Biochemist: An exposed methionine, flanked by isoleucines and charged side chains, marks this helical site on the SAV-6107-like HEPN domain-containing protein from Streptomyces.

The target sequence is: MDHEHWLRGQRLEACRALLAAYDEYAIAASMLTRALEREVEGSRDIGHAFGQAVSAFRNAYWQVRLVGSADVREHASRLRRHFEDHKDCVDQWLDAVLSMQGATIASARAEEERLRVQLGELHDAFMETASRAVSERPANA

The starting minibinder, 75 residues long, is: SEFERLERGARIIMSSVRSGNISAEEAEEFKRIAREAAPEDRAVLRNIYRLVSRSRFRGNPYFESVLDVLEEALR

Predicted starting complex, target first:
Amino acid sequence: MDHEHWLRGQRLEACRALLAAYDEYAIAASMLTRALEREVEGSRDIGHAFGQAVSAFRNAYWQVRLVGSADVREHASRLRRHFEDHKDCVDQWLDAVLSMQGATIASARAEEERLRVQLGELHDAFMETASRAVSERPANA
Amino acid sequence: SEFERLERGARIIMSSVRSGNISAEEAEEFKRIAREAAPEDRAVLRNIYRLVSRSRFRGNPYFESVLDVLEEALR
């Protein structure tokens, strides 16, 4: 009883932490991309928040890997991969702005929009999977 | 400066959600920012709304008032 209750608590917290880290990333990334749309670097504070959010997401992802059910881990893995693709795209866009490479700027901006939509869909799928997993009783595992 | 205000608003919310608390002064500042936000800021506000709504702490009316303003701004 106490061990099963503790494990469900750990799973709930891991999923909540990943969802919170995702939301903070989405805020920081949208602030940074707002600056990049104006072809400026963004403030140091925006850049720091973006880096912090990336680290927090990666840490929260590993917690889900440690305690999550197989289904939750699978959806978290899909979310993590698209998160990394989106982060790399934002980094590429930033680099292009700093290098004043117009064609690369246009390409990165278009790619970011596509990746952002996909990332949002995977976030929604993870949230639904996590909600189901938290609701299930251990005997049904 | 409008960009600086949006950045400040986002930081107020992210810090407040992490701490689980928001002051009346911070809530009023954010609500002004959200009400005055340009249409191109909707994506940022939508992400903020999602964070606050998922992280709500019952018993803090300032978070509830922030949600109300965000819902109006995103309507």

How do they meet?

Structural biologist: All the structures and binding outcomes here are computed, and none is measured. The binder's first helix lays F3, L6 and E7 against that methionine, target M31. Its third helix crosses target I27, while salt bridges reach target D23, E24 and R34. Each candidate mutates the template, meaning the best binder so far.

Biochemist: What does R11->Q do in the first helix, where the arginine only grazes target D45?

Structural biologist: It is predicted to be tolerated, with no real gain, so the template stays. Glutamine brushes D45 just as lightly, suggesting that the positive charge contributes little here.

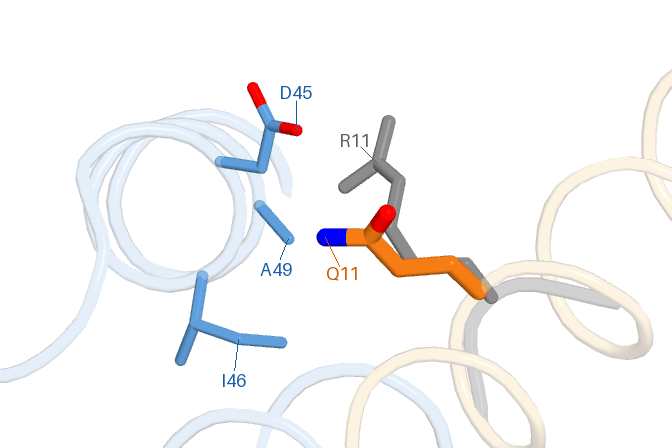
R11->Q beside target D45, I46 and A49, with the old side chain gray, the new one orange and target residues blue. Each close-up shows one of several predicted models, with close polar atoms joined by dashes; only those that persist from model to model count as bonds in the text.

Biochemist: And E40->Q/D41->A? In this binder loop, E40 skims target R34 and D41 forms a salt bridge with it.

Structural biologist: That candidate comes out far behind in the prediction, with no reliable placement on the target. Removing the acids facing R34 probably costs an anchor, though the two mutations cannot be judged separately.

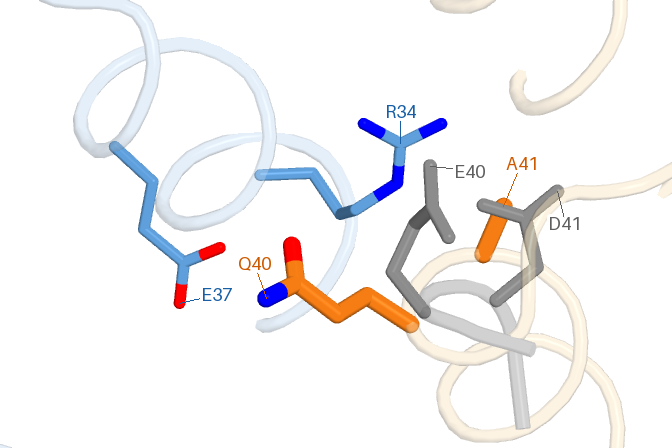
E40->Q/D41->A laid onto the template's pose, near target R34 and E37.

Biochemist: What about M14->W/N47->V? Binder M14 rests on target E24 and I27. N47, in the third helix, touches target A26 and I27 and hydrogen-bonds to S30 and the A26 backbone.

Structural biologist: By the model, this binder is much less likely to bind, and its position is uncertain. Valine cannot make those side-chain hydrogen bonds and tryptophan may crowd its neighbors; either could be responsible.

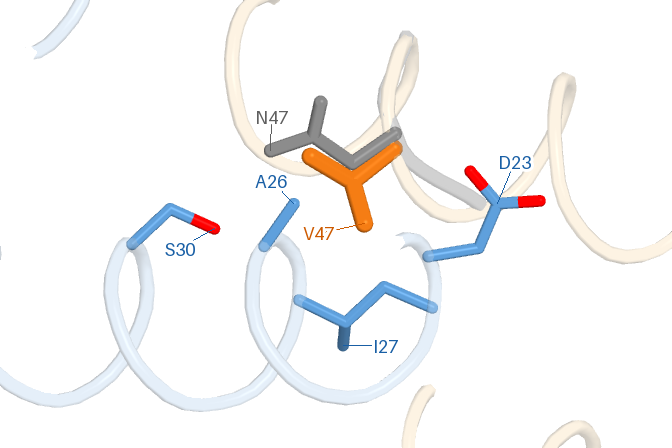
N47->V superimposed on the template's pose, with target D23, A26, I27 and S30.

Biochemist: Binder R18, in the first helix, forms a salt bridge with target E24. How does R18->F fare?

Structural biologist: It is predicted to be severely damaging. No convincing complex emerges, plausibly because a nonpolar ring offers the E24 carboxylate neither a countercharge nor a hydrogen bond.

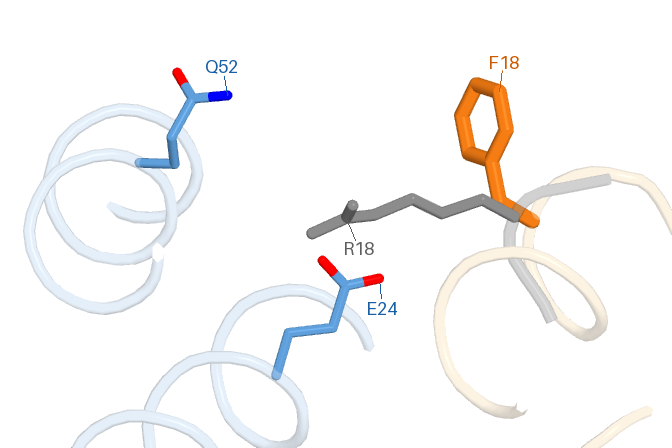
R18->F with target E24 and Q52.

Biochemist: Take N47->S/I48->R, which changes the hydrogen-bonding asparagine and its neighbor, an isoleucine lying against target I27.

Structural biologist: The prediction puts it far behind, without a dependable binding arrangement. Serine may be too short to reach both of asparagine's partners, and arginine would bring charge against a hydrophobic surface.

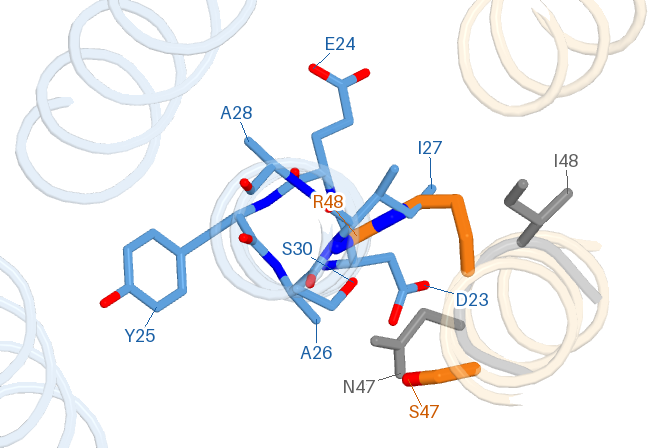
N47->S/I48->R laid onto the template's pose, with target D23 through A28 and S30.

Biochemist: What happens with E7->Y? The glutamate contacts target M31 and I46 and hydrogen-bonds to S43, but sits near the similarly charged D45.

Structural biologist: The candidate is less likely to bind, by the model. Tyrosine lies against target M31, D45 and I46 and hydrogen-bonds to the D45 backbone. However, the S43 bond goes, as do binder R50's salt bridge to target D23 and binder R54's hydrogen bond to target H123. Those losses may outweigh any relief from repulsion.

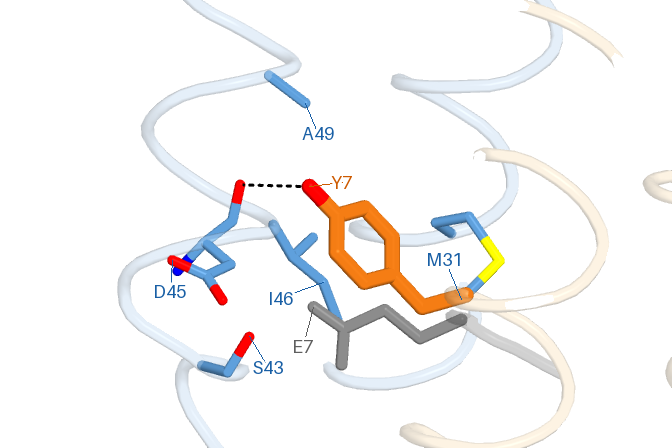
E7->Y among target M31, S43, D45, I46 and A49.

Biochemist: Suppose N47->I is the only mutation, at the asparagine bonded to target A26 and S30?

Structural biologist: That is predicted to be damaging. Isoleucine contacts target D23, A26 and I27, but the hydrogen bonds vanish. Binder L51 gains contact with target A20, while binder E7 and V44 lose target M31 and S30, respectively. Packing seems a poor substitute for the amide's bonds.

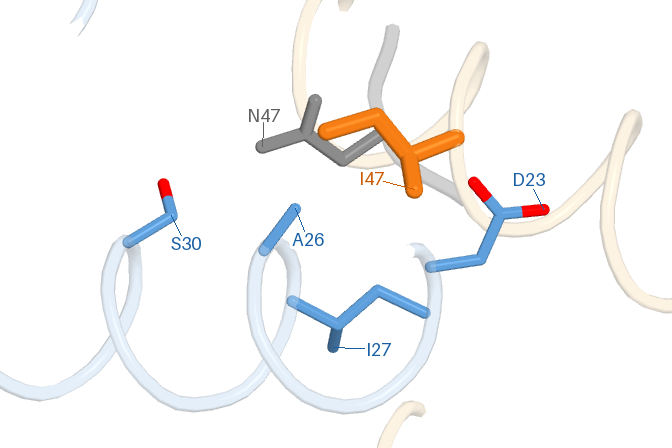
N47->I facing target D23, A26, I27 and S30.

Biochemist: How about D41->E, at the loop's salt bridge to target R34?

Structural biologist: It falls far behind in the prediction, and no trustworthy interface remains. Since the charge is unchanged, the longer side chain may upset the bridge geometry or the loop's shape.

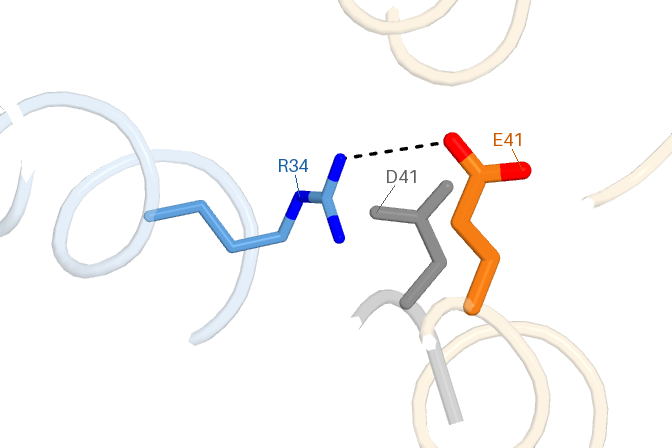
D41->E next to target R34.

Biochemist: And R11->E, where the binder's arginine makes glancing contact with target D45?

Structural biologist: Binding becomes much less likely, by the model, which cannot settle on a placement. Neutral glutamine is tolerated here, so the likely trouble is another negative charge near D45, which already has binder E7 close by.

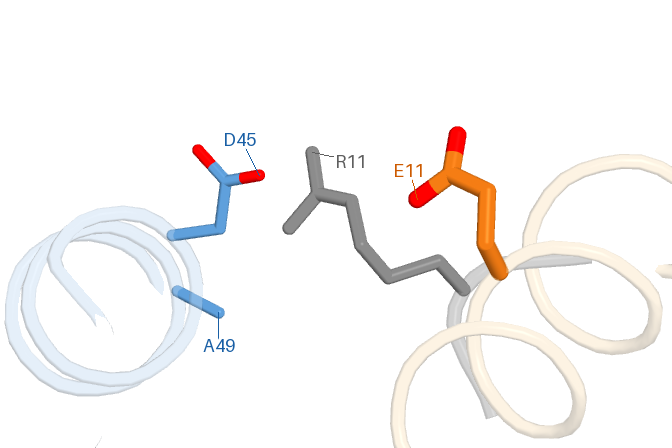
R11->E superimposed on the template's pose, near target D45 and A49.

Biochemist: D41->Y/R50->K changes the binder's salt-bridge partners for target R34 and D23, respectively. What follows?

Structural biologist: The pair is predicted to be highly damaging, leaving the complex unresolved. Lysine keeps its charge whereas tyrosine removes one, so I suspect position 41, but the lysine's own effect is unknown.

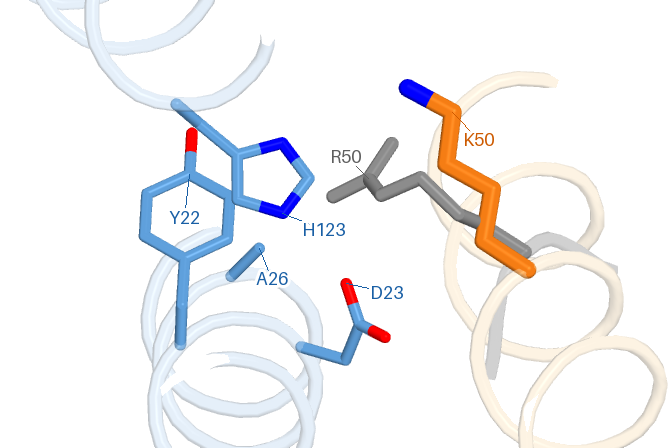
R50->K with target Y22, D23, A26 and H123.

Biochemist: Near the binder's amino terminus, E2 only just reaches target R38. What of E2->D?

Structural biologist: It comes out about level in the prediction, and the starting design remains the template. Aspartate makes no persistent target contact, consistent with a peripheral position.

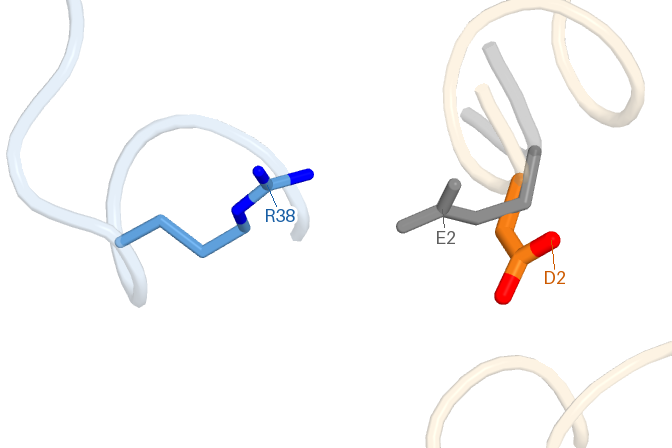
E2->D near target R38.

Biochemist: In the third helix, binder L51 lies across target D23, E24 and I27. What does L51->Y do?

Structural biologist: This candidate comes out far ahead in the prediction and becomes the template. Tyrosine keeps those contacts and adds a hydrogen bond to target E24, although binder M14 stops packing against that residue. A ring tipped with a hydroxyl seems well suited to this border between hydrophobic and acidic surface.

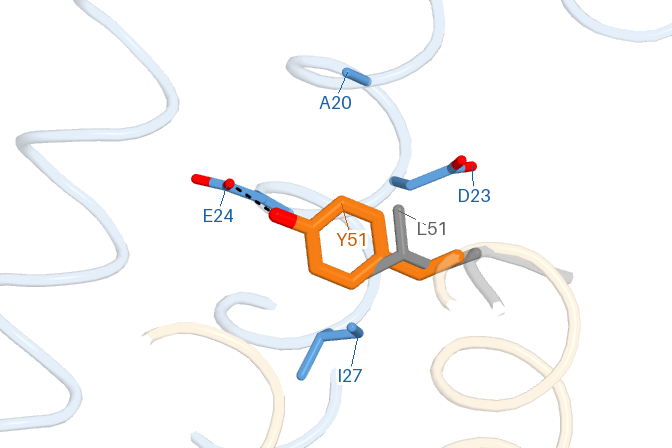
L51->Y against target A20, D23, E24 and I27.

Biochemist: What about R11->M/N21->R? In this template, binder R11 forms a salt bridge with target D45, while N21, in a loop, has no lasting target contact.

Structural biologist: Together they are predicted to be advantageous, and both are carried forward. Methionine settles against target D45, I46 and A49, whereas the new arginine finds no steady partner. The added packing is a plausible explanation, but neither mutation appears alone to confirm it.

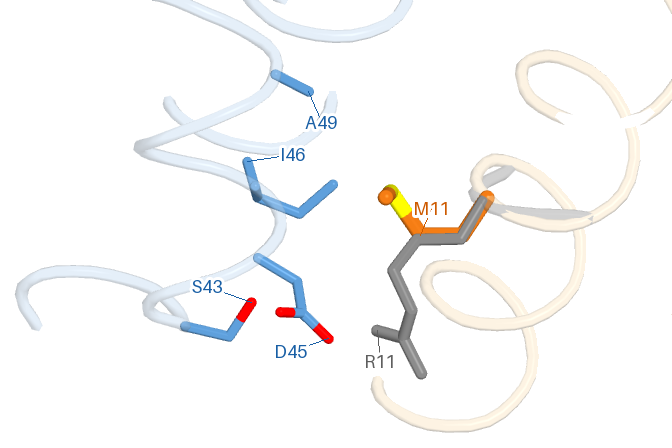
R11->M beside target S43, D45, I46 and A49.

Biochemist: Consider R18->V/R54->Y. Binder R18 leans on target E24 and pairs with its charge. R54 touches target L19, bridges to D23 and hydrogen-bonds to H123.

Structural biologist: The model makes this candidate far less likely to bind and gives it no credible orientation. Both mutations remove positive charge opposite an acidic patch, which probably explains the result.

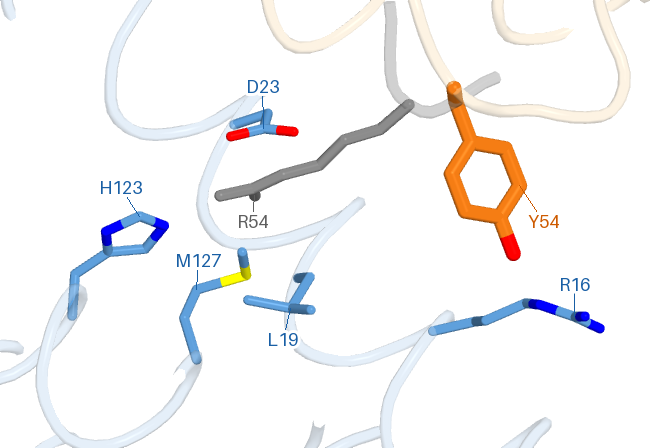
R54->Y laid onto the template's pose, with target R16, L19, D23, H123 and M127.

Biochemist: Binder A43, in the third helix, makes no consistent contact with the target. How does A43->I turn out?

Structural biologist: It is more likely to bind, by the model, and joins the template. Isoleucine reaches target S30, R34 and R116. Binder D41 also gains a salt bridge to target R38, while binder A10 loses contact with target M31. The larger side chain probably fills space that alanine leaves empty.

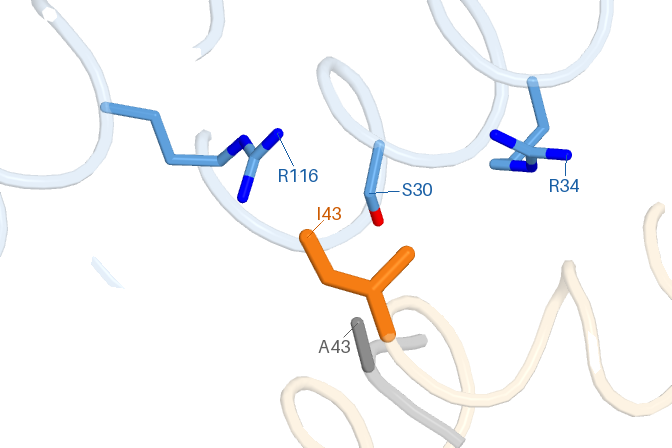
A43->I with target S30, R34 and R116.

Biochemist: And N47->F/I48->Y? Both original residues touch target I27, and the asparagine still bonds to target A26 and S30.

Structural biologist: These mutations are predicted to be very damaging, and the binder has no well-defined seat. Two aromatic rings may be too bulky where the helices meet closely, and phenylalanine also gives up the hydrogen bonds.

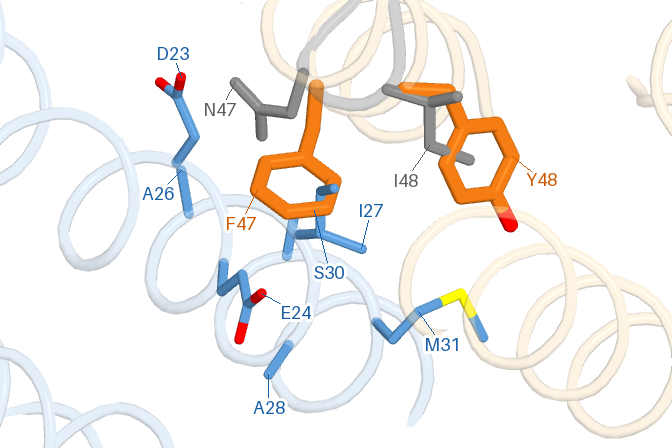
N47->F/I48->Y superimposed on the template's pose, with target D23, E24, A26, I27, A28, S30 and M31.

Biochemist: In the first helix, binder L6 nestles against target M31. What is the outcome for L6->Y?

Structural biologist: In the prediction it lands far behind the template. Tyrosine hardly reaches M31, even though binder A10 regains contact there. The ring probably cannot fit the space that leucine occupies.

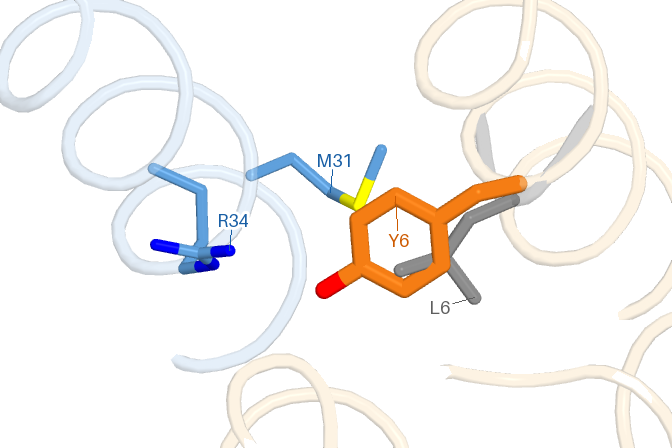
L6->Y beside target M31 and R34.

Biochemist: What does D41->E do on this template, where the aspartate pairs with both target R34 and R38?

Structural biologist: Again the candidate is much less likely to bind, by the model, with no secure placement. The same result in two backgrounds suggests that side-chain length matters here.

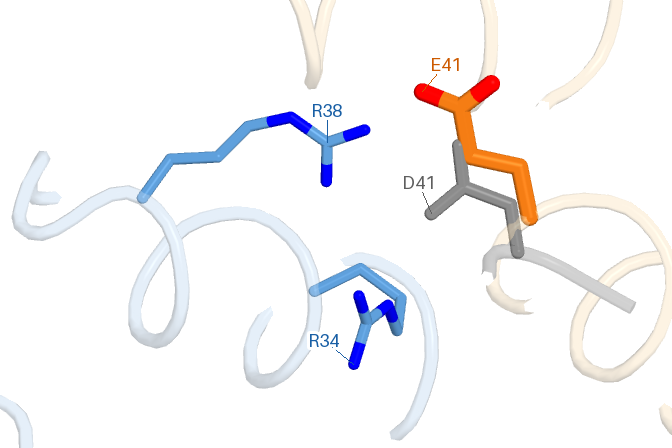
D41->E laid onto the template's pose, near target R34 and R38.

Biochemist: Which design is best overall?

Structural biologist: The one carrying R11->M/N21->R/A43->I/L51->Y, which comes out far ahead of the start in the prediction and has a confidently modelled interface.

Its sequence is: SEFERLERGAMIIMSSVRSGRISAEEAEEFKRIAREAAPEDRIVLRNIYRYVSRSRFRGNPYFESVLDVLEEALR

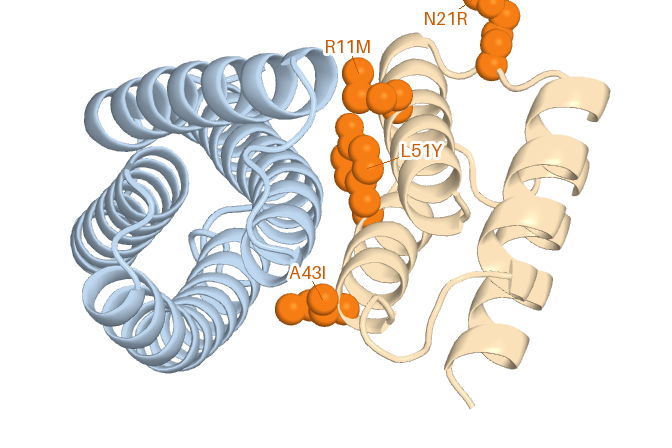
The whole final complex, with the target pale blue, the binder pale orange and side chains that differ from the start as orange spheres.

Biochemist: So what does this target want from a binder?

Structural biologist: The predictions favor a closely fitted hydrophobic center, with binder F3, L6 and V44 on target M31, and binder M14 and I48 on target I27. Within it, they favor asparagine at binder position 47, bonding to target A26 and S30, and tyrosine at 51, spanning target I27 and E24.

Around that center, they favor complementary charges: binder R18, R50 and R54 facing target E24 and D23, and aspartate specifically at 41, facing target R34 and R38. Isoleucine at binder position 43 extends the packing. So does methionine at 11, although its predicted benefit is seen only alongside arginine at 21.

On the binder, the predictions argue against an acid at 11, glutamate at 41, tyrosine at 6 or 7, nonpolar replacements at 18 or 47, and paired aromatic rings at 47 and 48. Added bulk appears most useful where it reaches new surface while preserving the existing hydrogen bonds and the salt bridges to target D23, E24 and R34.